Researcher: The target is the sensor of ECF-type sigma factor from Myroides.

Target sequence: MKKIAYLLCSILISSFALAQDHKSHEQIKSLKIAHLASELDLTTQEADKFWPVYTTYDNKMYDLRHNDEARFIHKTDIEDIKKMSEEDAKKALANIKKYEEEYFSIRKKFNEDAQKILSNKKIILLKKAEDDFNRKLLKQYKKKK

Starting minibinder: SKLDVFIDIIALLMDYNFGVDIEDDEDEIRELLEAQDYDSLKELFLDLSEYDDKDDVLAFHNSVVETYEEEIAE

Co-folded model of the target and the binder:
Amino acid sequence: MKKIAYLLCSILISSFALAQDHKSHEQIKSLKIAHLASELDLTTQEADKFWPVYTTYDNKMYDLRHNDEARFIHKTDIEDIKKMSEEDAKKALANIKKYEEEYFSIRKKFNEDAQKILSNKKIILLKKAEDDFNRKLLKQYKKKK
Amino acid sequence: SKLDVFIDIIALLMDYNFGVDIEDDEDEIRELLEAQDYDSLKELFLDLSEYDDKDDVLAFHNSVVETYEEEIAE
Repeated sequence: MKKIAYLLCSILISSFALAQDHKSHEQIKSLKIAHLASELDLTTQEADKFWPVYTTYDNKMYDLRHNDEARFIHKTDIEDIKKMSEEDAKKALANIKKYEEEYFSIRKKFNEDAQKILSNKKIILLKKAEDDFNRKLLKQYKKKK
Repeated sequence: SKLDVFIDIIALLMDYNFGVDIEDDEDEIRELLEAQDYDSLKELFLDLSEYDDKDDVLAFHNSVVETYEEEIAE
């Protein structure tokens, strides 16, 4: 019971910490969108339809990965699992299944919506440009003095 | 140092892309990069991001290693 109370308190503190990270998320998102725009060469009509779909997807994935349930899943190690009651294990398993279902649902919706807007070639370019963005940000360690 | 800033950016991207907090793992990541033990680094990233798409985690790992080799490793 005390471990569950500490986990619940940790989840609440993590929600507060997530709010403090909001500026970093918006900065990274803005850089990512600018990078994707430079690589995809979207028509005006494609851009008007795609960017609302992409930003909705990005925000939902960010929120899913940073909610209290996700942090519980990531933080629970094998030794703590072995000590859990069956009641606590049932709750933990339900949370894992909920996370997996939401993960699938958000990505499926995005893939369906993107396919209505972009050619298959531009969808492949999007995946490549997202990977290229990570490398671009990793190289930002070289800042002027 | 350059490596310290590089690890800070890894931490930002792990949080952004996978929702993973690597604060407790930064020393291990540093040691594995310095040793150029990329296989162990790969397994660490996969373990830390267990509930994400494995292909996405591997692509991120490959980006980290490639950039480390090009810009930081001697």

Modeller: All structures and binding outcomes discussed here are computed predictions, not measurements.

Researcher: What does I10W+F18Y do to the starting binder?

Modeller: It is computed to be unfavorable, so the start remains the current lead. Both positions only graze the target, before and after enlargement. Elsewhere, binder Asp53 loses its salt bridge to target Arg107, and binder Tyr16 leaves target Lys32, so the cost may be indirect.

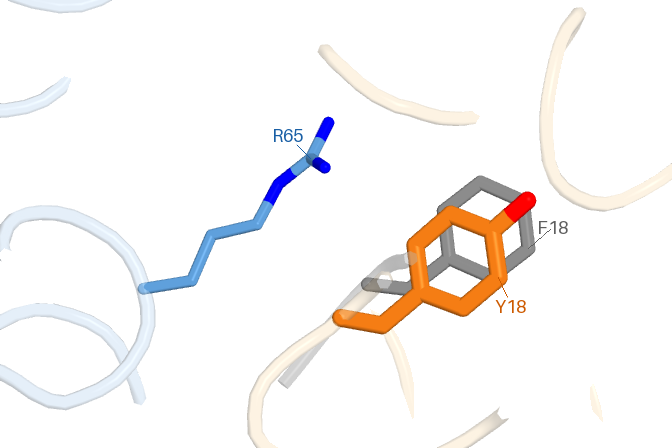
F18Y beside target Arg65, with the old side chain gray, the new one orange and target residues blue. Dashes in these pictures mark polar contacts in a single prediction; the text goes by what most predictions agree on, which may be fewer bonds.

Researcher: And V5A+N17R?

Modeller: This pair is expected to hurt. Binder Ala5 still touches target Tyr141. Binder Arg17 keeps the backbone hydrogen bond to target Arg65 but loses asparagine's hydrogen bond to target Asn134. A long, positive side chain may fit poorly so near another arginine.

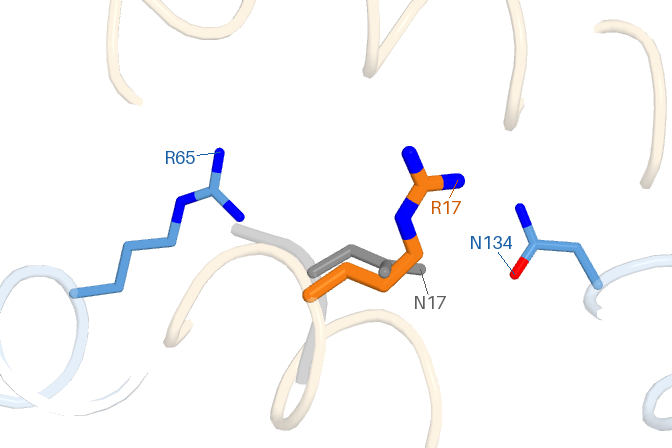
N17R with target Arg65 and Asn134.

Researcher: How does Y51G+T67V fare?

Modeller: It is favored by the calculation and becomes the current lead. Valine replaces threonine's hydroxyl with a methyl, plausibly suiting target Leu138 and the hydrocarbon stems of Lys139 and Arg135, the latter a new contact. Glycine gives up the binder tyrosine's packing against target Ile73, Ile96 and Tyr99, but might let the loop relax. Neither mutation can be credited alone.

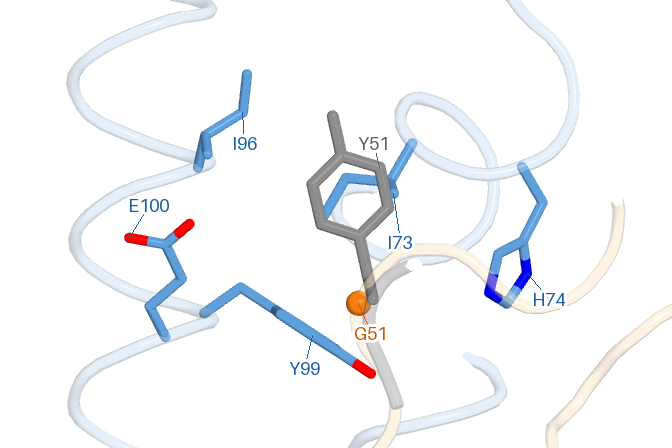
Y51G with target Ile73, Ile96 and Tyr99.

Researcher: What about N17D+D53V on that background?

Modeller: The mutant is predicted to be very harmful. Binder Asp17 keeps both of asparagine's hydrogen bonds, though it adds a charge. In the binder loop, Val53 loses the salt bridge to target Arg107 and the backbone hydrogen bond to target Tyr103, while binder Asp52 loses its pairing with target Arg65. Disruption of this polar cluster is a likely cause.

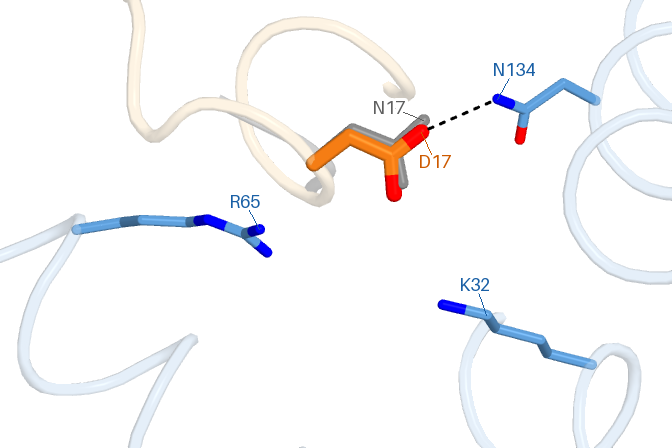
N17D with target Lys32, Arg65 and Asn134.

Researcher: What happens with D52E+E71M?

Modeller: These are expected to help, and both join the current lead. One carbon longer than aspartate, binder Glu52 keeps the salt bridge to target Arg65, lies against it and target Tyr103, and hydrogen-bonds to that tyrosine. Binder Met71 stays against target Tyr141, giving up a backbone hydrogen bond to it and a salt bridge to target Lys142. Binder Asp15 and Tyr16 also lose hydrogen bonds to target His66 and Asp58. Glutamate's reach may outweigh these losses, though methionine could contribute too.

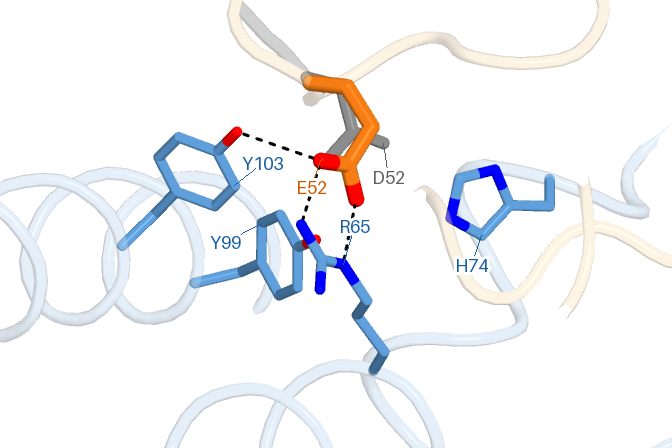
D52E with target Arg65, His74, Tyr99 and Tyr103.

Researcher: And V5A+D53S?

Modeller: That is predicted to be harmless, with no gain, so the current lead stays. Binder Ala5 touches target Tyr141 and now Lys144. Binder Ser53 loses the salt bridge to target Arg107 but keeps its packing and backbone hydrogen bond with target Tyr103, suggesting that the charge here is dispensable.

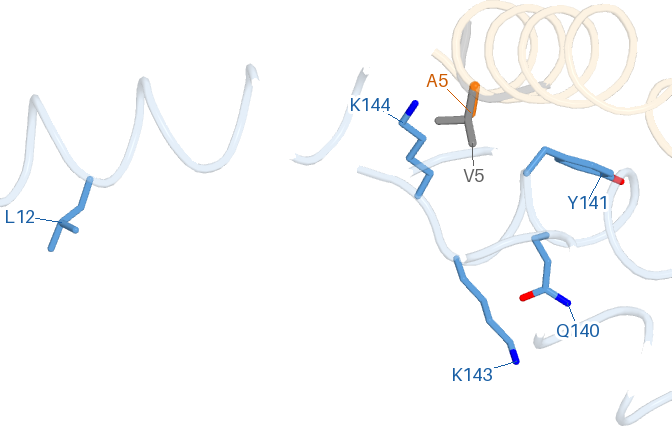
V5A with target Gln140, Tyr141 and Lys144.

Researcher: How about V20A+E50K?

Modeller: It is computed to be neutral and is not kept. Binder position 20 goes from no stable contact to brushing target Gln20. Binder Lys50 loses a backbone hydrogen bond to target His74, which appears to matter little.

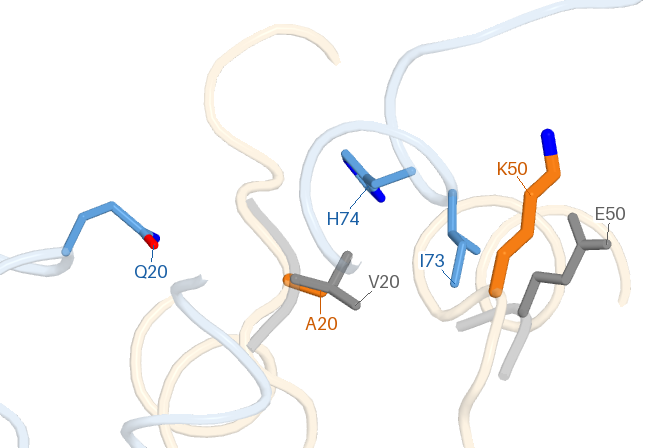
E50K and V20A with target Gln20, Ile73 and His74.

Researcher: What is predicted for K2Q+E52I?

Modeller: The calculation strongly disfavors it. Binder Gln2 still rests against target Tyr141, but binder Ile52 cannot form glutamate's salt bridge to target Arg65 or its hydrogen bond to target Tyr103, and hardly reaches either. That is the likelier cause. Binder Asp15 and Tyr16 regain their hydrogen bonds without rescuing the mutant.

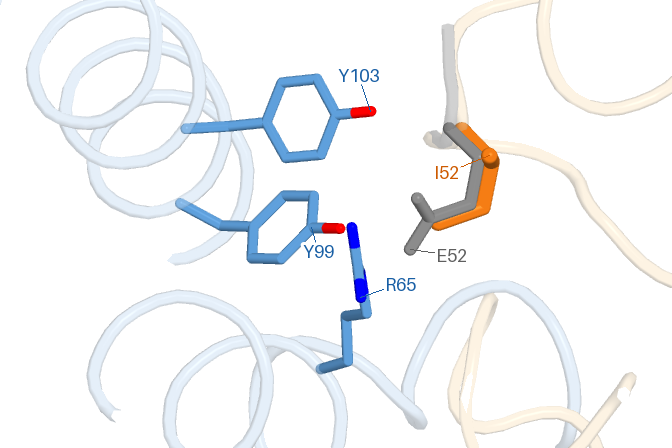
E52I with target Arg65, Tyr99 and Tyr103.

Researcher: And D53P+E66D?

Modeller: This mutant is expected to hurt. Binder Asp66 gains a salt bridge to target Arg135, but binder Pro53 loses both the bridge to target Arg107 and the backbone hydrogen bond to target Tyr103. Since serine is tolerated without the bridge, the lost backbone bond or proline's rigidity is the better suspect.

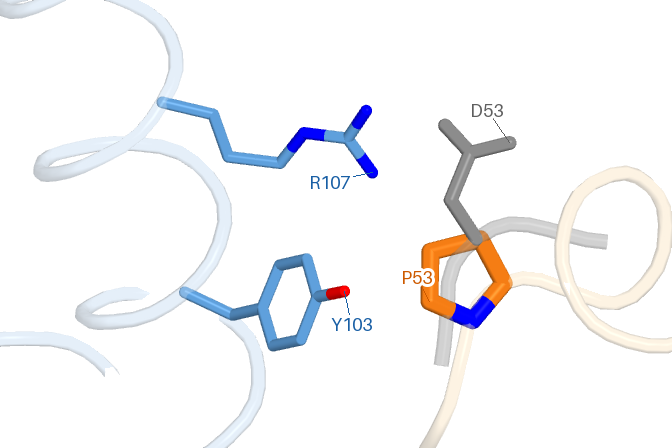
D53P with target Tyr103 and Arg107.

Researcher: What does D8Y+Y16H do?

Modeller: It is expected neither to help nor to hurt. Binder Tyr8 reaches target Ala19 and the backbone of Ser15, where aspartate has no lasting contact. Binder His16 keeps tyrosine's place against target His25, Ile28, Lys29 and Lys32, adding hydrogen bonds to His25 and Lys32. The contacts do not explain the lack of gain, and the current lead stands.

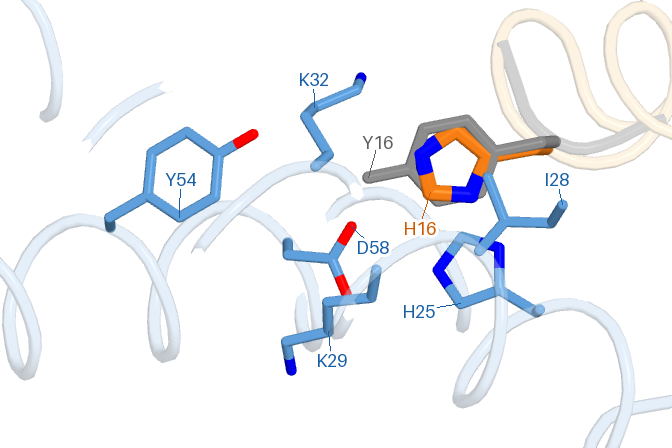
Y16H with target His25, Ile28, Lys29 and Lys32.

Researcher: How does I10M+F60Y compare?

Modeller: The pair is predicted to be harmless but is not adopted. Binder Met10, like isoleucine, only skims target Leu138. Binder Tyr60 sits more closely against target Asn134, while binder Val64 loses contact with target Leu138, perhaps an even trade.

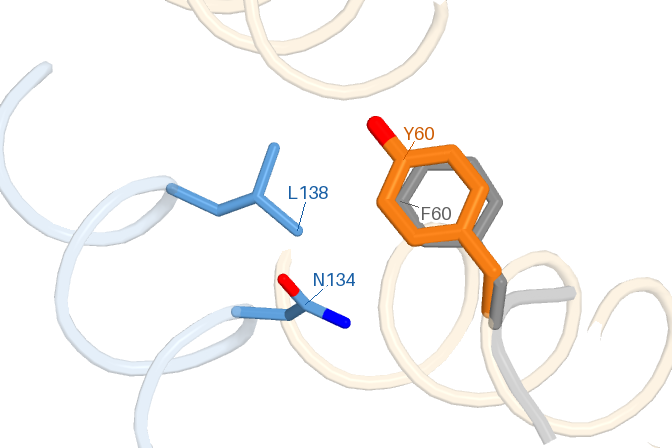
F60Y with target Asn134 and Leu138.

Researcher: And F6L+D8E?

Modeller: The calculation rates it level with the current lead, which stays. Binder Leu6 covers target Leu138 and Tyr141 as phenylalanine does, so an aromatic ring seems unnecessary. Neither acid at binder position 8 holds a contact.

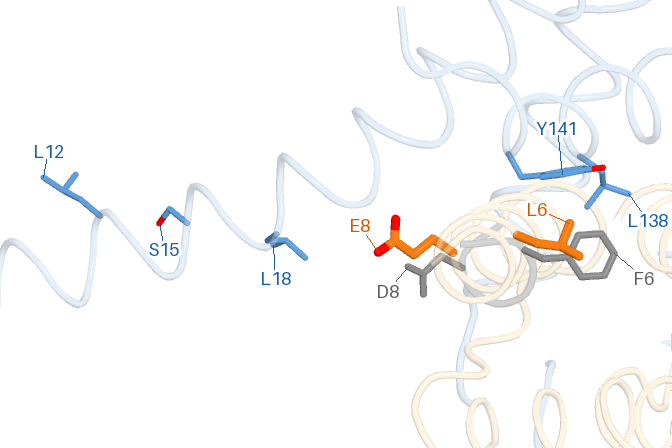
F6L and D8E with target Ser15, Leu138 and Tyr141.

Researcher: What about G51D+D56Y?

Modeller: It is computed to be unfavorable. Binder Asp51 gains a salt bridge to target Arg71 and closer contact with target Tyr99, but binder Tyr56 forfeits the bridge to target Arg107 and only grazes target Arg65. The acid at 56 may matter more, or the loop may need glycine's flexibility.

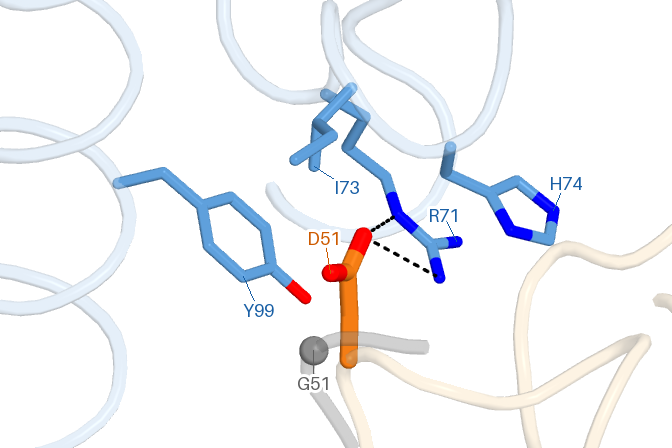
G51D with target Arg71, Ile73, His74 and Tyr99.

Researcher: And G51E+D53P?

Modeller: Together they are predicted to be harmful. Binder Glu51 pairs with target Arg71 and hydrogen-bonds to the backbone of target Phe72. Binder Pro53 again loses its polar links to target Tyr103 and Arg107. Both proline mutants fall behind, which implicates proline without isolating it.

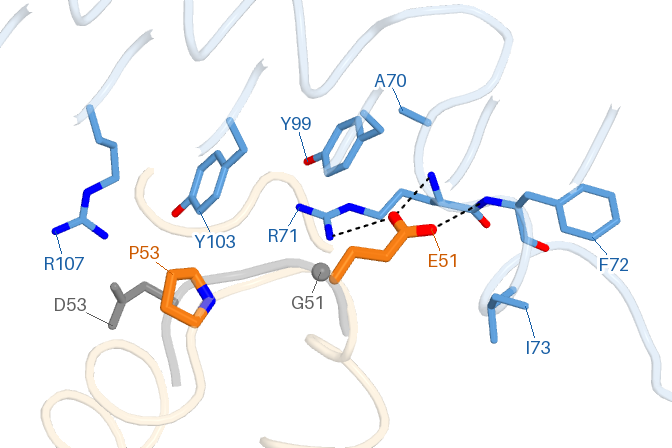
G51E and D53P with target Arg71, Phe72, Tyr103 and Arg107.

Researcher: How does I9R+E66T fare?

Modeller: Its computed effect is neutral, leaving the current lead in place. Binder Arg9 keeps isoleucine's contacts with target Leu137, Leu138 and Gln140, presumably through its hydrocarbon stem. Binder Thr66 gives up only a glancing contact with target Arg135.

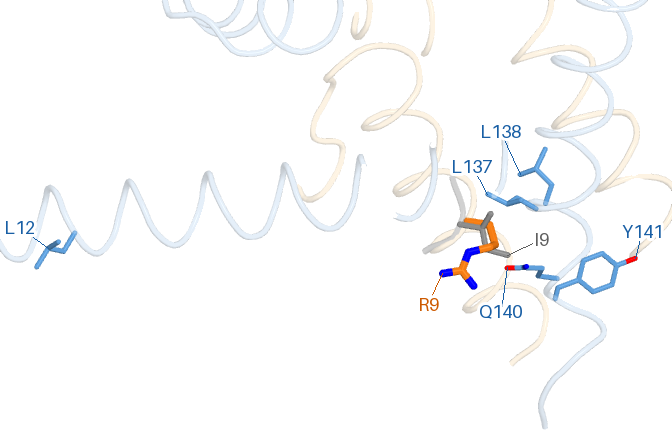
I9R with target Leu137, Leu138 and Gln140.

Researcher: What happens with V20L+S63Y?

Modeller: This is disfavored by the calculation. Binder Leu20 gains contact with target His74, and binder Tyr63 hydrogen-bonds to target Asp131 where serine bonds to target Arg135. Elsewhere, binder Glu52 loses its salt bridge to target Arg65 and binder Leu13 leaves target Asn134, so the added bulk may shift the binder.

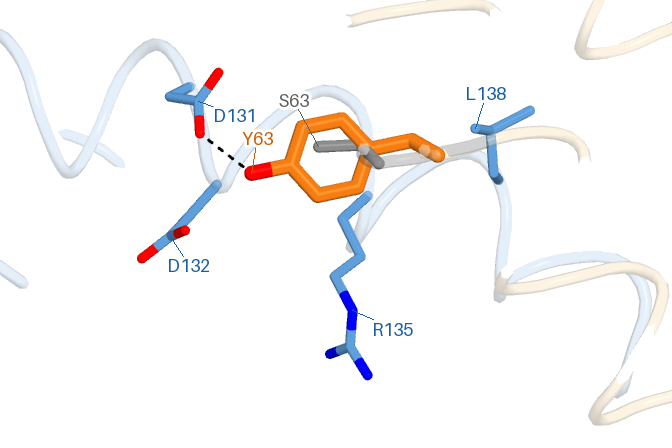
S63Y with target Asp131 and Arg135.

Researcher: And L12M+E50L?

Modeller: They are predicted to be harmless, without earning a place in the current lead. Binder position 12 stays at the fringe, near target Ile28. Binder Leu50 keeps the hydrogen bond to target His74, which uses the backbone and needs no acidic side chain.

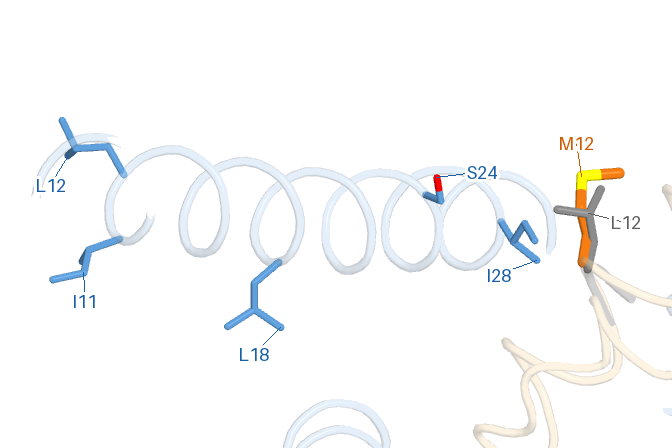
L12M with target Ser24 and Ile28.

Researcher: What does E52V+D53Q do?

Modeller: It is expected to hurt. Binder Val52 nestles against target Tyr99, Glu100 and Tyr103 but loses the salt bridge to target Arg65 and the hydrogen bond to Tyr103. Binder Gln53 loses its backbone bond to that tyrosine and the bridge to target Arg107. Packing seems a poor substitute for these polar links.

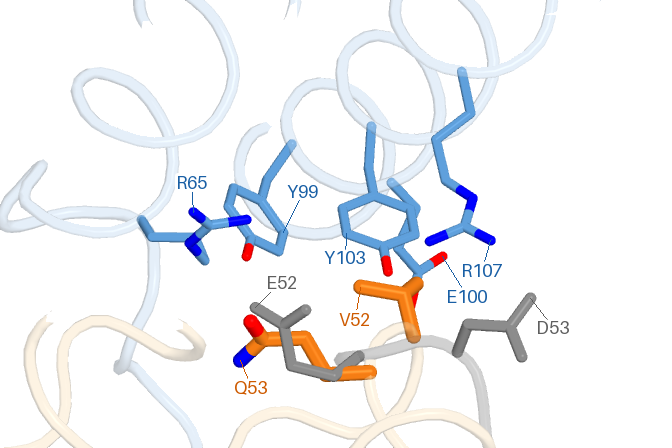
E52V and D53Q with target Arg65, Tyr99, Glu100, Tyr103 and Arg107.

Researcher: Which design ranks best overall?

Modeller: The one carrying Y51G+D52E+T67V+E71M, which is computed to be far more favorable than the start and has a confidently predicted interface.

Its sequence: SKLDVFIDIIALLMDYNFGVDIEDDEDEIRELLEAQDYDSLKELFLDLSEGEDKDDVLAFHNSVVEVYEEMIAE

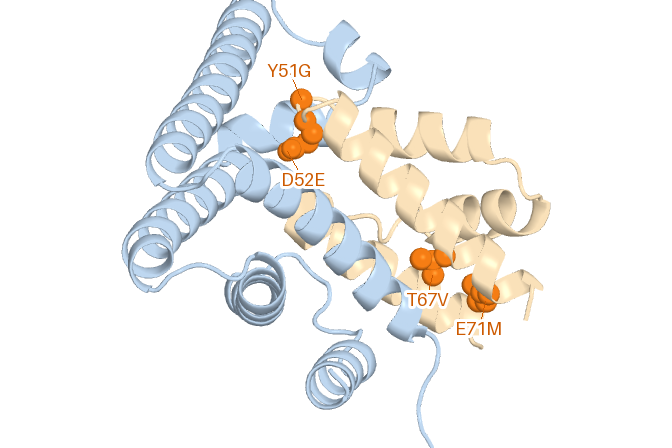
The whole final complex, with the target pale blue, the binder pale orange and side chains that differ from the start as orange spheres.

Researcher: So what does this target want from a binder?

Modeller: The predictions favor an acidic patch facing target Arg65, Tyr103 and Arg107, though paired mutations make each assignment an inference. On the binder, that means glutamate at 52, aspartate at 56, and a small polar residue at 53, aspartate or serine, that preserves the backbone hydrogen bond. Glycine at 51 and asparagine at 17 accompany them in the best design.

They also favor a largely nonpolar face against the target helix from Asn134 to Tyr141, supplied by binder Val5, Phe6, Ile9, Leu13, Val64, Val67 and Met71. Positions 5, 6 and 9 accept substitutes that keep the packing. At binder position 16, either tyrosine or histidine suits the target helix around Ile28.

The predictions argue against branched nonpolar residues at 52, valine, proline or glutamine at 53, and tyrosine at 56. They also suggest caution with charge at 17 and added bulk at 20 and 63. New contacts elsewhere are not expected to repay losing the binder loop's hold on target Arg65 and Tyr103.